# A minibinder against a PadR-like regulator from Halomicrobium

Target, a Halomicrobium PadR-like family transcriptional regulator: MTRDKSERHGQTATESDVTHRLESVLDLTGFQRDVLLVIVDSDETWPSGAAITRSFERIWHTEINRSRVYQNLDKLQEQGFVTTYPIDGRTKGYSLTDHGENAMLAYRRWMLSCLSNDHADATASGT

Starting binder, 76 residues in three helices: DLSELREALDRLVEAIQNNDDVADIARLLDELRDALRAAREADDSDDEEDRPFFQFAFRFYFVARWELRYLEARNS

Modelled complex:
């Protein structure tokens, strides 16, 4: 098998690629990571911004600023983590892109690896 | 008070590490969710920047739900 330019497309995940994807998630704000996790958790393929907001409110038992949710969805779309689908004339659904899904899979693996030694406590640096 | 949240997280972590039955892991996930809600509702003097453990437990809850869906799909 030749190692021509076809291998530069990154079809095989490497340690460097997995590390880069994890770092892209860890560089997000905590709220942006929370938004992605809510999307992953959704029973809907294309949860709307309102559905995402309700999921936050259900878990936290508190009102969440909808504008903050939408601003961060826009940023996540701009950064290539999410894409949109028009549900109707005024409502968009959100889902992870391939990049977003691969990045969140790296994040999941990292979070679960914390089970080997310790769960995060108050001394963990904001994770 | 975060002690109940820590206990709920510890039980879930232990159950996942021990490969406990999927139904038991699902029950412990529900208990963690309830503990997250209780801890948030009790927060009257701290802001979210001062509670990194709560933020980690919140994110871990969703990660563990995702892992449970994977386990359910593999196991029957």
């Amino acid at each position: 098998m030749t190692r021509d330019k076809s291998e530069r497309h990154g079809q095989t995940a490497t340690e460097s690629d997995v590390t880069h994807r994890l770092e892209s998630v860890l560089d997000l704000t905590g709220f942006q990571r929370d938004v992605l996790l809510v999307i992953v958790d959704s029973d809907e393929t294309w949860p709307s911004g309102a559905a995402i907001t309700r999921s936050f409110e259900r878990i936290w038992h508190t009102e969440i600023n909808r504008s903050r949710v939408y601003q961060n969805l826009d940023k996540l779309q701009e950064q290539g983590f999410v894409t949109t689908y028009p549900i109707d004339g005024r409502t968009k659904g959100y889902s992870l892109t391939d990049h977003g899904e691969n990045a969140m899979l790296a994040y999941r693996r990292w979070m679960l690896s914390c089970l080997s030694n310790d769960h995060a406590d108050a001394t963990a640096s904001g994770t | 008070d975060l002690s109940e949240l820590r206990e709920a997280l510890d039980r879930l972590v232990e159950a996942i590490q021990n490969n406990d039955d999927v139904a038991d892991i699902a029950r412990l996930l529900d208990e963690l969710r309830d503990a997250l809600r209780a801890a948030r509702e009790a927060d009257d003097s701290d802001d979210e920047e001062d509670r990194p453990f709560f933020q980690f437990a919140f994110r871990f809850y969703f990660v563990a739900r995702w892992e449970l869906r994977y386990l359910e799909a593999r196991n029957s």

The target site comprised helical stretches around Asp34–Asp41 and Met104–Leu115, together with Ile59, Trp60 and the adjoining loop residue His61. The binder's helix 3 lay across it, with helix 2 beside target Trp60 and His61 and helix 1 beside target Leu115 and His119. All structures and binding outcomes were computed, and none was measured.

## Helix 1 and the central helix

Our model estimated that V13G greatly boosted binding, and it was carried forward. Binder Val13 had packed against target Leu115, which glycine only grazed. Binder Leu9 now met Leu115, and binder Ile16 reached target Leu112, suggesting that removing the side chain let helix 1 settle against this hydrophobic patch.

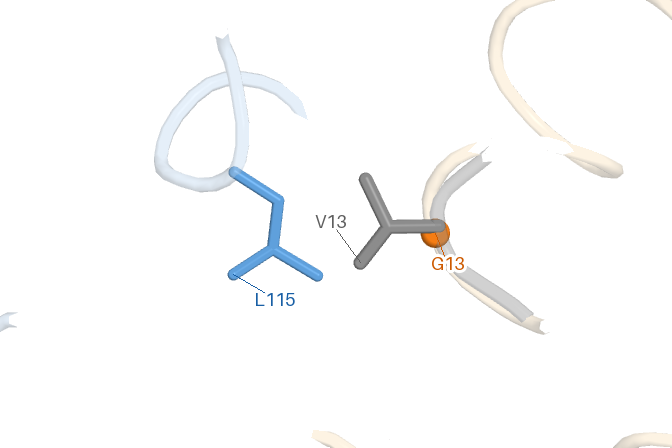
V13G near target Leu115, with the old binder laid onto the new pose; old side chains are gray, new ones orange and target residues blue. In every panel, a dashed line is a polar contact in that particular model; a bond that most other predictions lack is treated as absent in the text.

Introduced together, F58L, R59F and R69W gave a predicted affinity far below that of the best design so far, with no reliable pose. Binder Phe58 had rested on target Asp34 and Trp60. Binder Arg59 and Arg69 had formed salt bridges to target Asp34 and Asp41 and hydrogen bonds to the target backbone. Aromatic replacements cannot supply that charge, although no substitution was isolated.

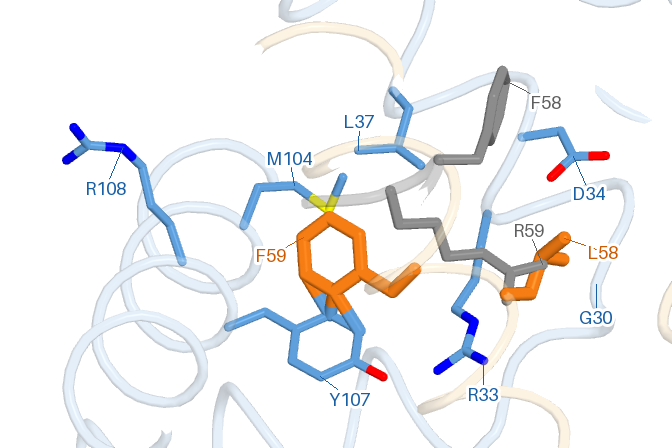
R59F and F58L, with target Gly30, Arg33, Asp34 and Leu37.

The L9V, P52H, F53I variant was predicted to perform on par with the best design so far. Binder Val9 lost target Leu115, while binder His52 met target Thr127 and binder Ile53 brushed target Asp118. Gains and losses may have offset each other.

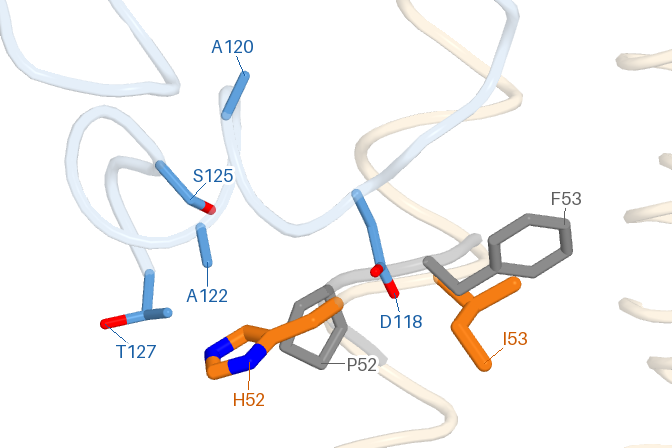
P52H and F53I, with target Asp118, Ala120 and Thr127.

## Around target Trp60 and the acidic helix

For R40F, the prediction was weakened binding. Binder Arg40 had only skimmed target Trp60, whereas phenylalanine packed against both Trp60 and His61. The added contact did not explain the decline.

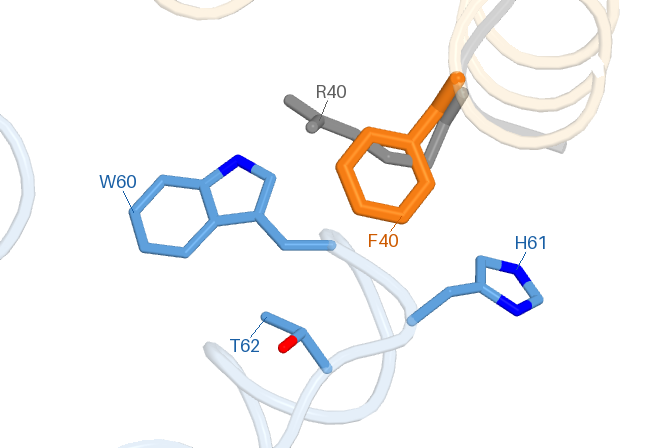
R40F, with target Trp60, His61 and Thr62.

Predicted affinity after R40E, F58I and F62S stood far below that of the best design so far, and the pose shifted. Binder Glu40 hydrogen-bonded to target His61, but binder Ile58 lost target Asp34. Binder Phe62 had covered target Leu37, Val38, Asp41 and Ile59, a largely hydrophobic surface that small, polar serine was probably unable to fill.

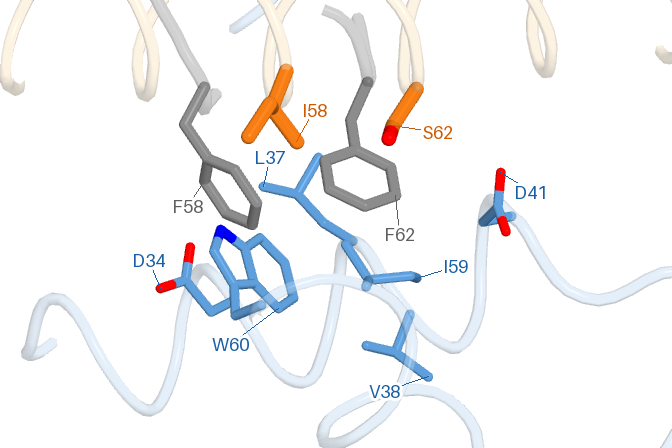
F62S and F58I, with target Leu37, Val38, Ile59 and Trp60.

With L9V, F58W and R69N installed, the design was predicted to be a far inferior binder. Binder Val9 scarcely reached target Leu115, and binder Trp58 traded target Asp34 for Ile59. Short, neutral Asn69 lost the arginine's bonds to target Asp41 and the Val40 backbone, while binder Arg59 lost its hydrogen bond to target Gly30. These polar losses plausibly contributed.

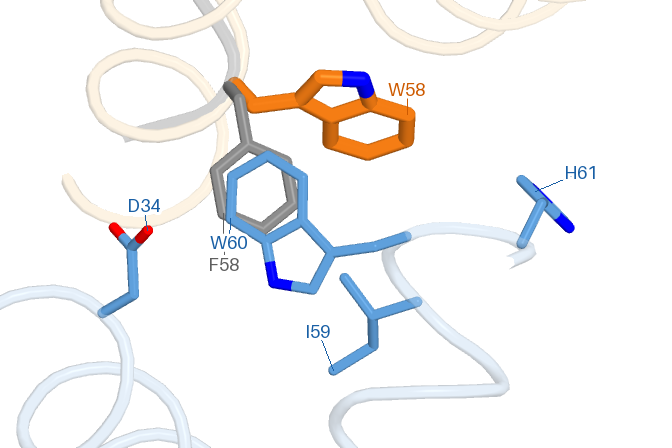
F58W, with target Asp34, Ile59, Trp60 and His61.

Our model estimated that R37W, R59K and V63E sharply diminished binding, leaving no dependable pose. Binder Arg37 had hydrogen-bonded to target His61, and Lys59 kept the charge of binder Arg59 but not its hydrogen-bonding geometry. Binder Val63 had sat against target Arg108, Met111 and Leu112, where burying a glutamate could be costly.

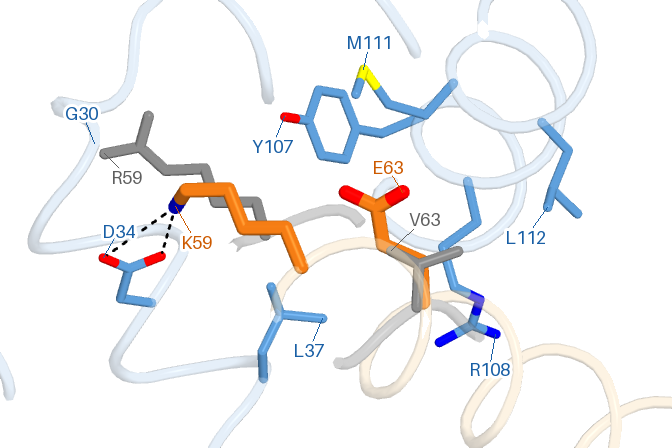
R59K and V63E, with target Asp34, Arg108, Met111 and Leu112.

## The hydrophobic patch and its flanks

Introduced into the binder, L9I, R40M and F60M compromised predicted affinity. Binder Ile9 made only marginal contact with target Leu115, and binder Met40 packed against target Trp60. Binder Met60 retained target Met111 and Leu115 but lost Leu112. Their individual effects could not be separated.

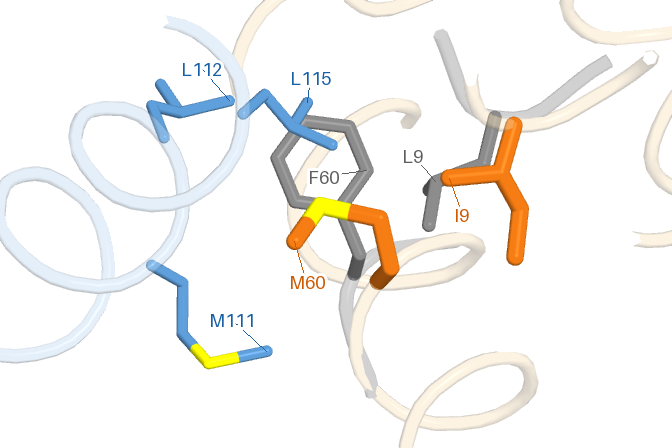
F60M and L9I, with target Met111, Leu112 and Leu115.

The E41V, Y70I, R74K variant was predicted to perform about as well as the best design so far. Binder positions 41 and 74 had no persistent target contact before or after, and position 70 merely brushed target Arg108, consistent with a tolerant periphery.

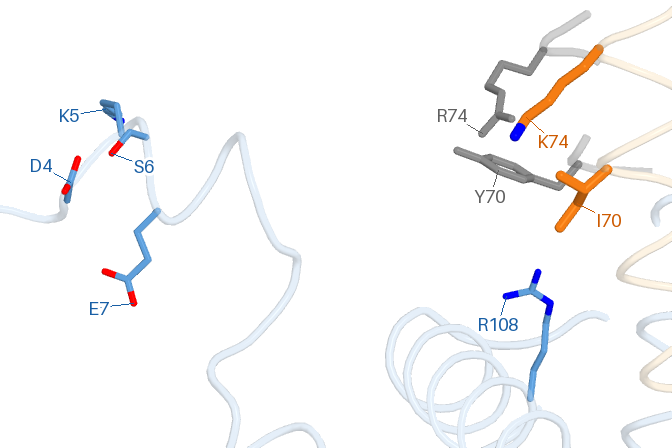
Y70I and R74K, with target Arg108 and Asp4–Glu7.

For R40A, the prediction was greatly weakened binding. Alanine lost the light contact of binder Arg40 with target Trp60, the pose shifted, and binder Ile16, Arg37 and Arg59 each lost interactions. The arginine may therefore have helped position the binder in a way that neither alanine nor phenylalanine reproduced.

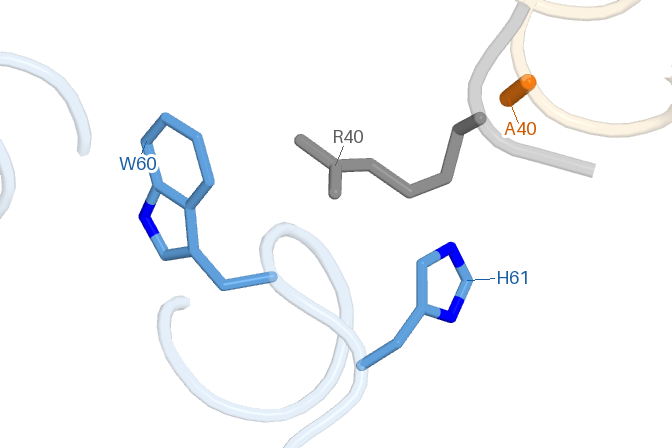
R40A, with target Trp60 and His61.

Predicted affinity after Q55E, F60M and F62L stood above that of the best design so far, and all three were kept. Binder Glu55 lost a faint contact with target Gly126, Met60 again held target Met111 and Leu115, and Leu62 held target Leu37, Asp41 and Ile59. Binder Leu12 and Val63 gained target Leu115 and Leu37, respectively. Slimmer hydrophobic side chains may have allowed a closer fit, but F60M had also appeared in a weaker variant and could not be credited alone.

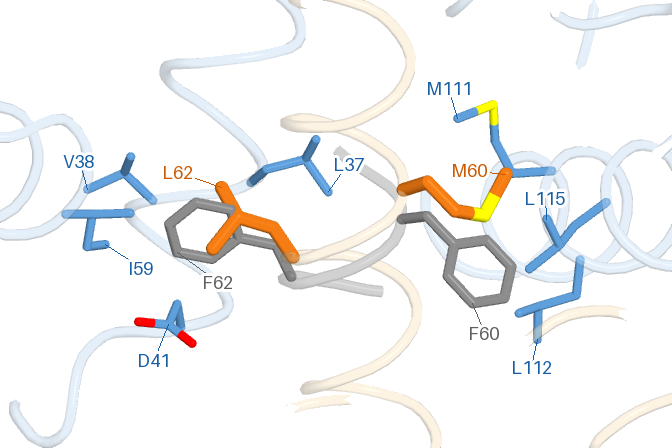
F62L and F60M, with target Leu37, Ile59, Met111 and Leu115.

With D10Y, L12K and F56M installed, the design was predicted to be an inferior binder. Binder Tyr10 gained target Ser116, and binder Met56 extended from target Met111 to Trp110, Cys114 and Leu115. However, binder Lys12 lost Leu115, and the shifted pose took binder Arg40 and Phe54 off target Trp60. The new packing apparently did not compensate.

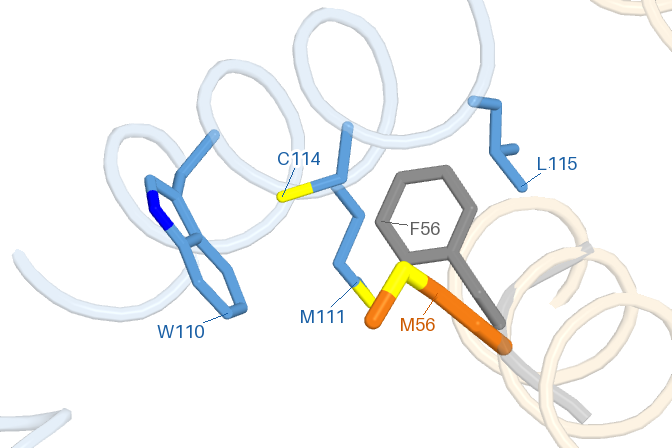
F56M, with target Trp110, Met111, Cys114 and Leu115, and the old binder laid onto the new pose.

Our model estimated that D10A, P52A and F58Y diminished binding. Binder positions 10 and 52 lacked stable target contacts either way. Binder Phe58 had engaged target Asp34, Ile59 and Trp60, but tyrosine kept only Ile59, and binder Arg40 and Phe54 also left Trp60. The added hydroxyl was a plausible cause, though not isolated.

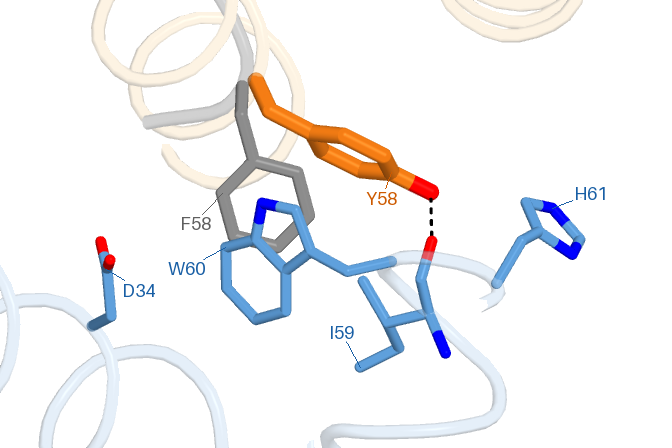
F58Y, with target Asp34, Ile59, Trp60 and His61.

Introduced alone, L12R severely compromised predicted affinity, and no reliable pose emerged. Binder Leu12 had packed against target Leu115. Together with the Lys12 variant, this suggested that a positive charge suited neither that nonpolar contact nor, perhaps, the binder's own core.

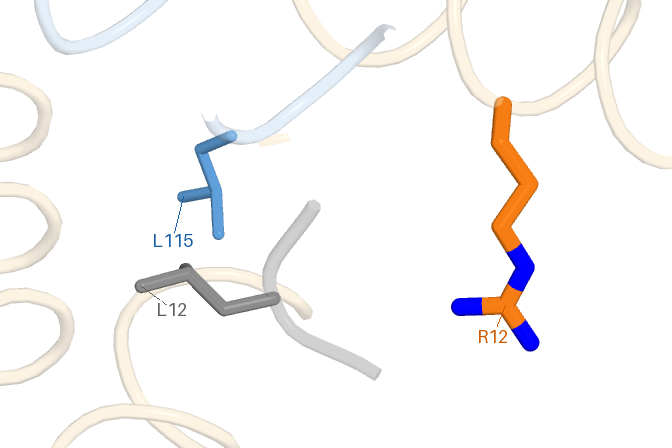
L12R near target Leu115, with the variant laid onto the earlier design's pose.

## Target Ile59 to Thr62

The R40H, F58A, R59F variant was predicted to perform far worse than the best design so far. Binder His40 exchanged target Trp60 for His61, and binder Ala58 kept only Trp60. Binder Phe59 packed broadly, reaching target Trp60, Tyr107 and Met111, but lost the Asp34 salt bridge and Gly30 hydrogen bond. Packing seemed a poor replacement for these, although the other substitutions may have contributed.

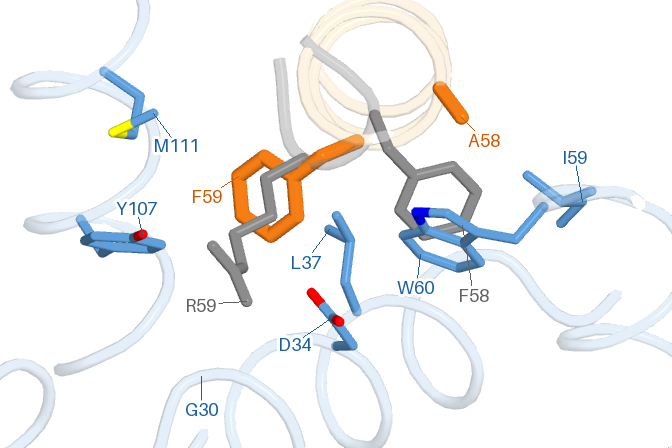
R59F and F58A, with target Gly30, Asp34, Trp60 and Tyr107.

For R37H, F54L and A64M, the prediction was improved binding, and this variant became the best design so far. Binder Arg37 had by then only grazed target His61; histidine packed against it and hydrogen-bonded to the target Ile59 backbone. Binder Leu54 retained target Trp60, and Met64 reached target Leu112, which alanine had not. Binder Arg40 and Glu41 gained hydrogen bonds to target Thr62 and His61, respectively. Both the polar network and the added packing may have helped.

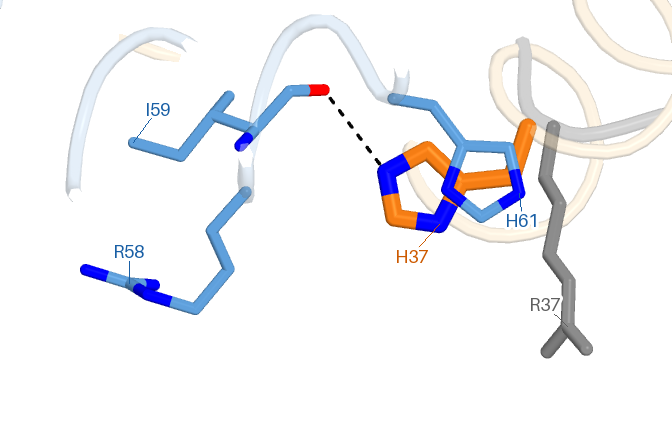
R37H, with target Arg58, Ile59 and His61.

Predicted affinity after E41D stood level with that of the best design so far, and the substitution was not kept. Binder Asp41 preserved the glutamate's hydrogen bond to target His61 but not its packing, suggesting that either carboxylate sufficed.

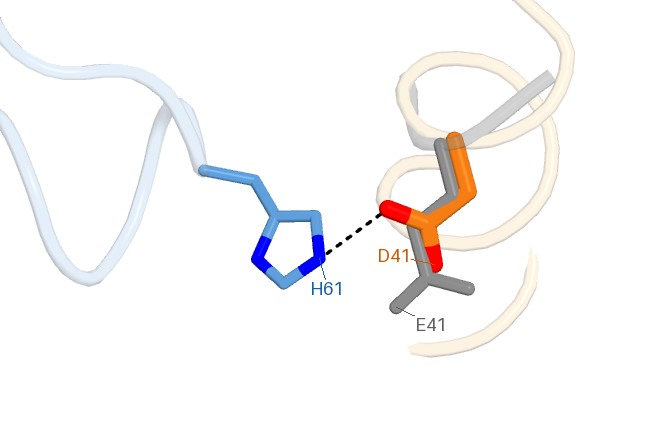
E41D, with target His61.

## What the target favors

The best design overall carried V13G, R37H, F54L, Q55E, F60M, F62L and A64M, and was predicted to bind far better than the start.

Final sequence: DLSELREALDRLGEAIQNNDDVADIARLLDELRDALHAAREADDSDDEEDRPFLEFAFRMYLVMRWELRYLEARNS

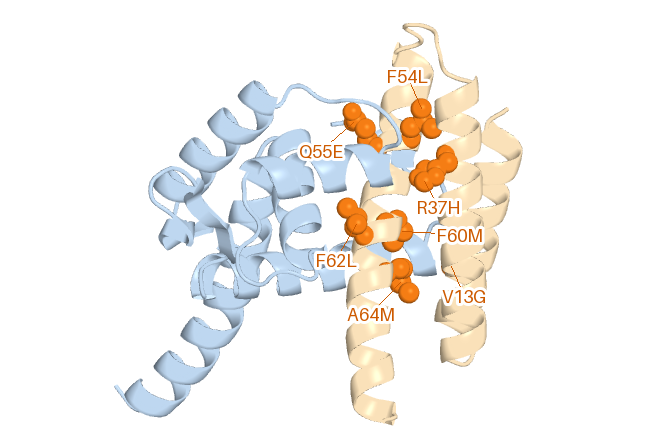
The final complex, with the target pale blue, the binder pale orange and side chains that differ from the start as orange spheres.

The predictions favored arginine at binder positions 59 and 69, paired with target Asp34 and Asp41, and phenylalanine at 58, against target Ile59 and Trp60. Every variant altering these fared worse, though always with several substitutions at once. Binder Arg65 also paired with target Asp41, and binder Trp66 packed against target Val40, Met104, Leu105 and Arg108, but neither was varied.

On the hydrophobic surfaces around target Leu37 and Met111–Leu115, the predictions favored nonpolar binder residues Leu12, Met60, Leu62, Val63 and Met64, with glycine at 13 apparently making room. Beside target Trp60 and His61, they favored binder Arg40 and His37, with either acidic residue at 41.

The predictions argued against replacing binder Arg40, placing charged or small polar side chains on the hydrophobic surfaces, and trading salt bridges for bulk. More contact at one position did not reliably mean stronger predicted binding.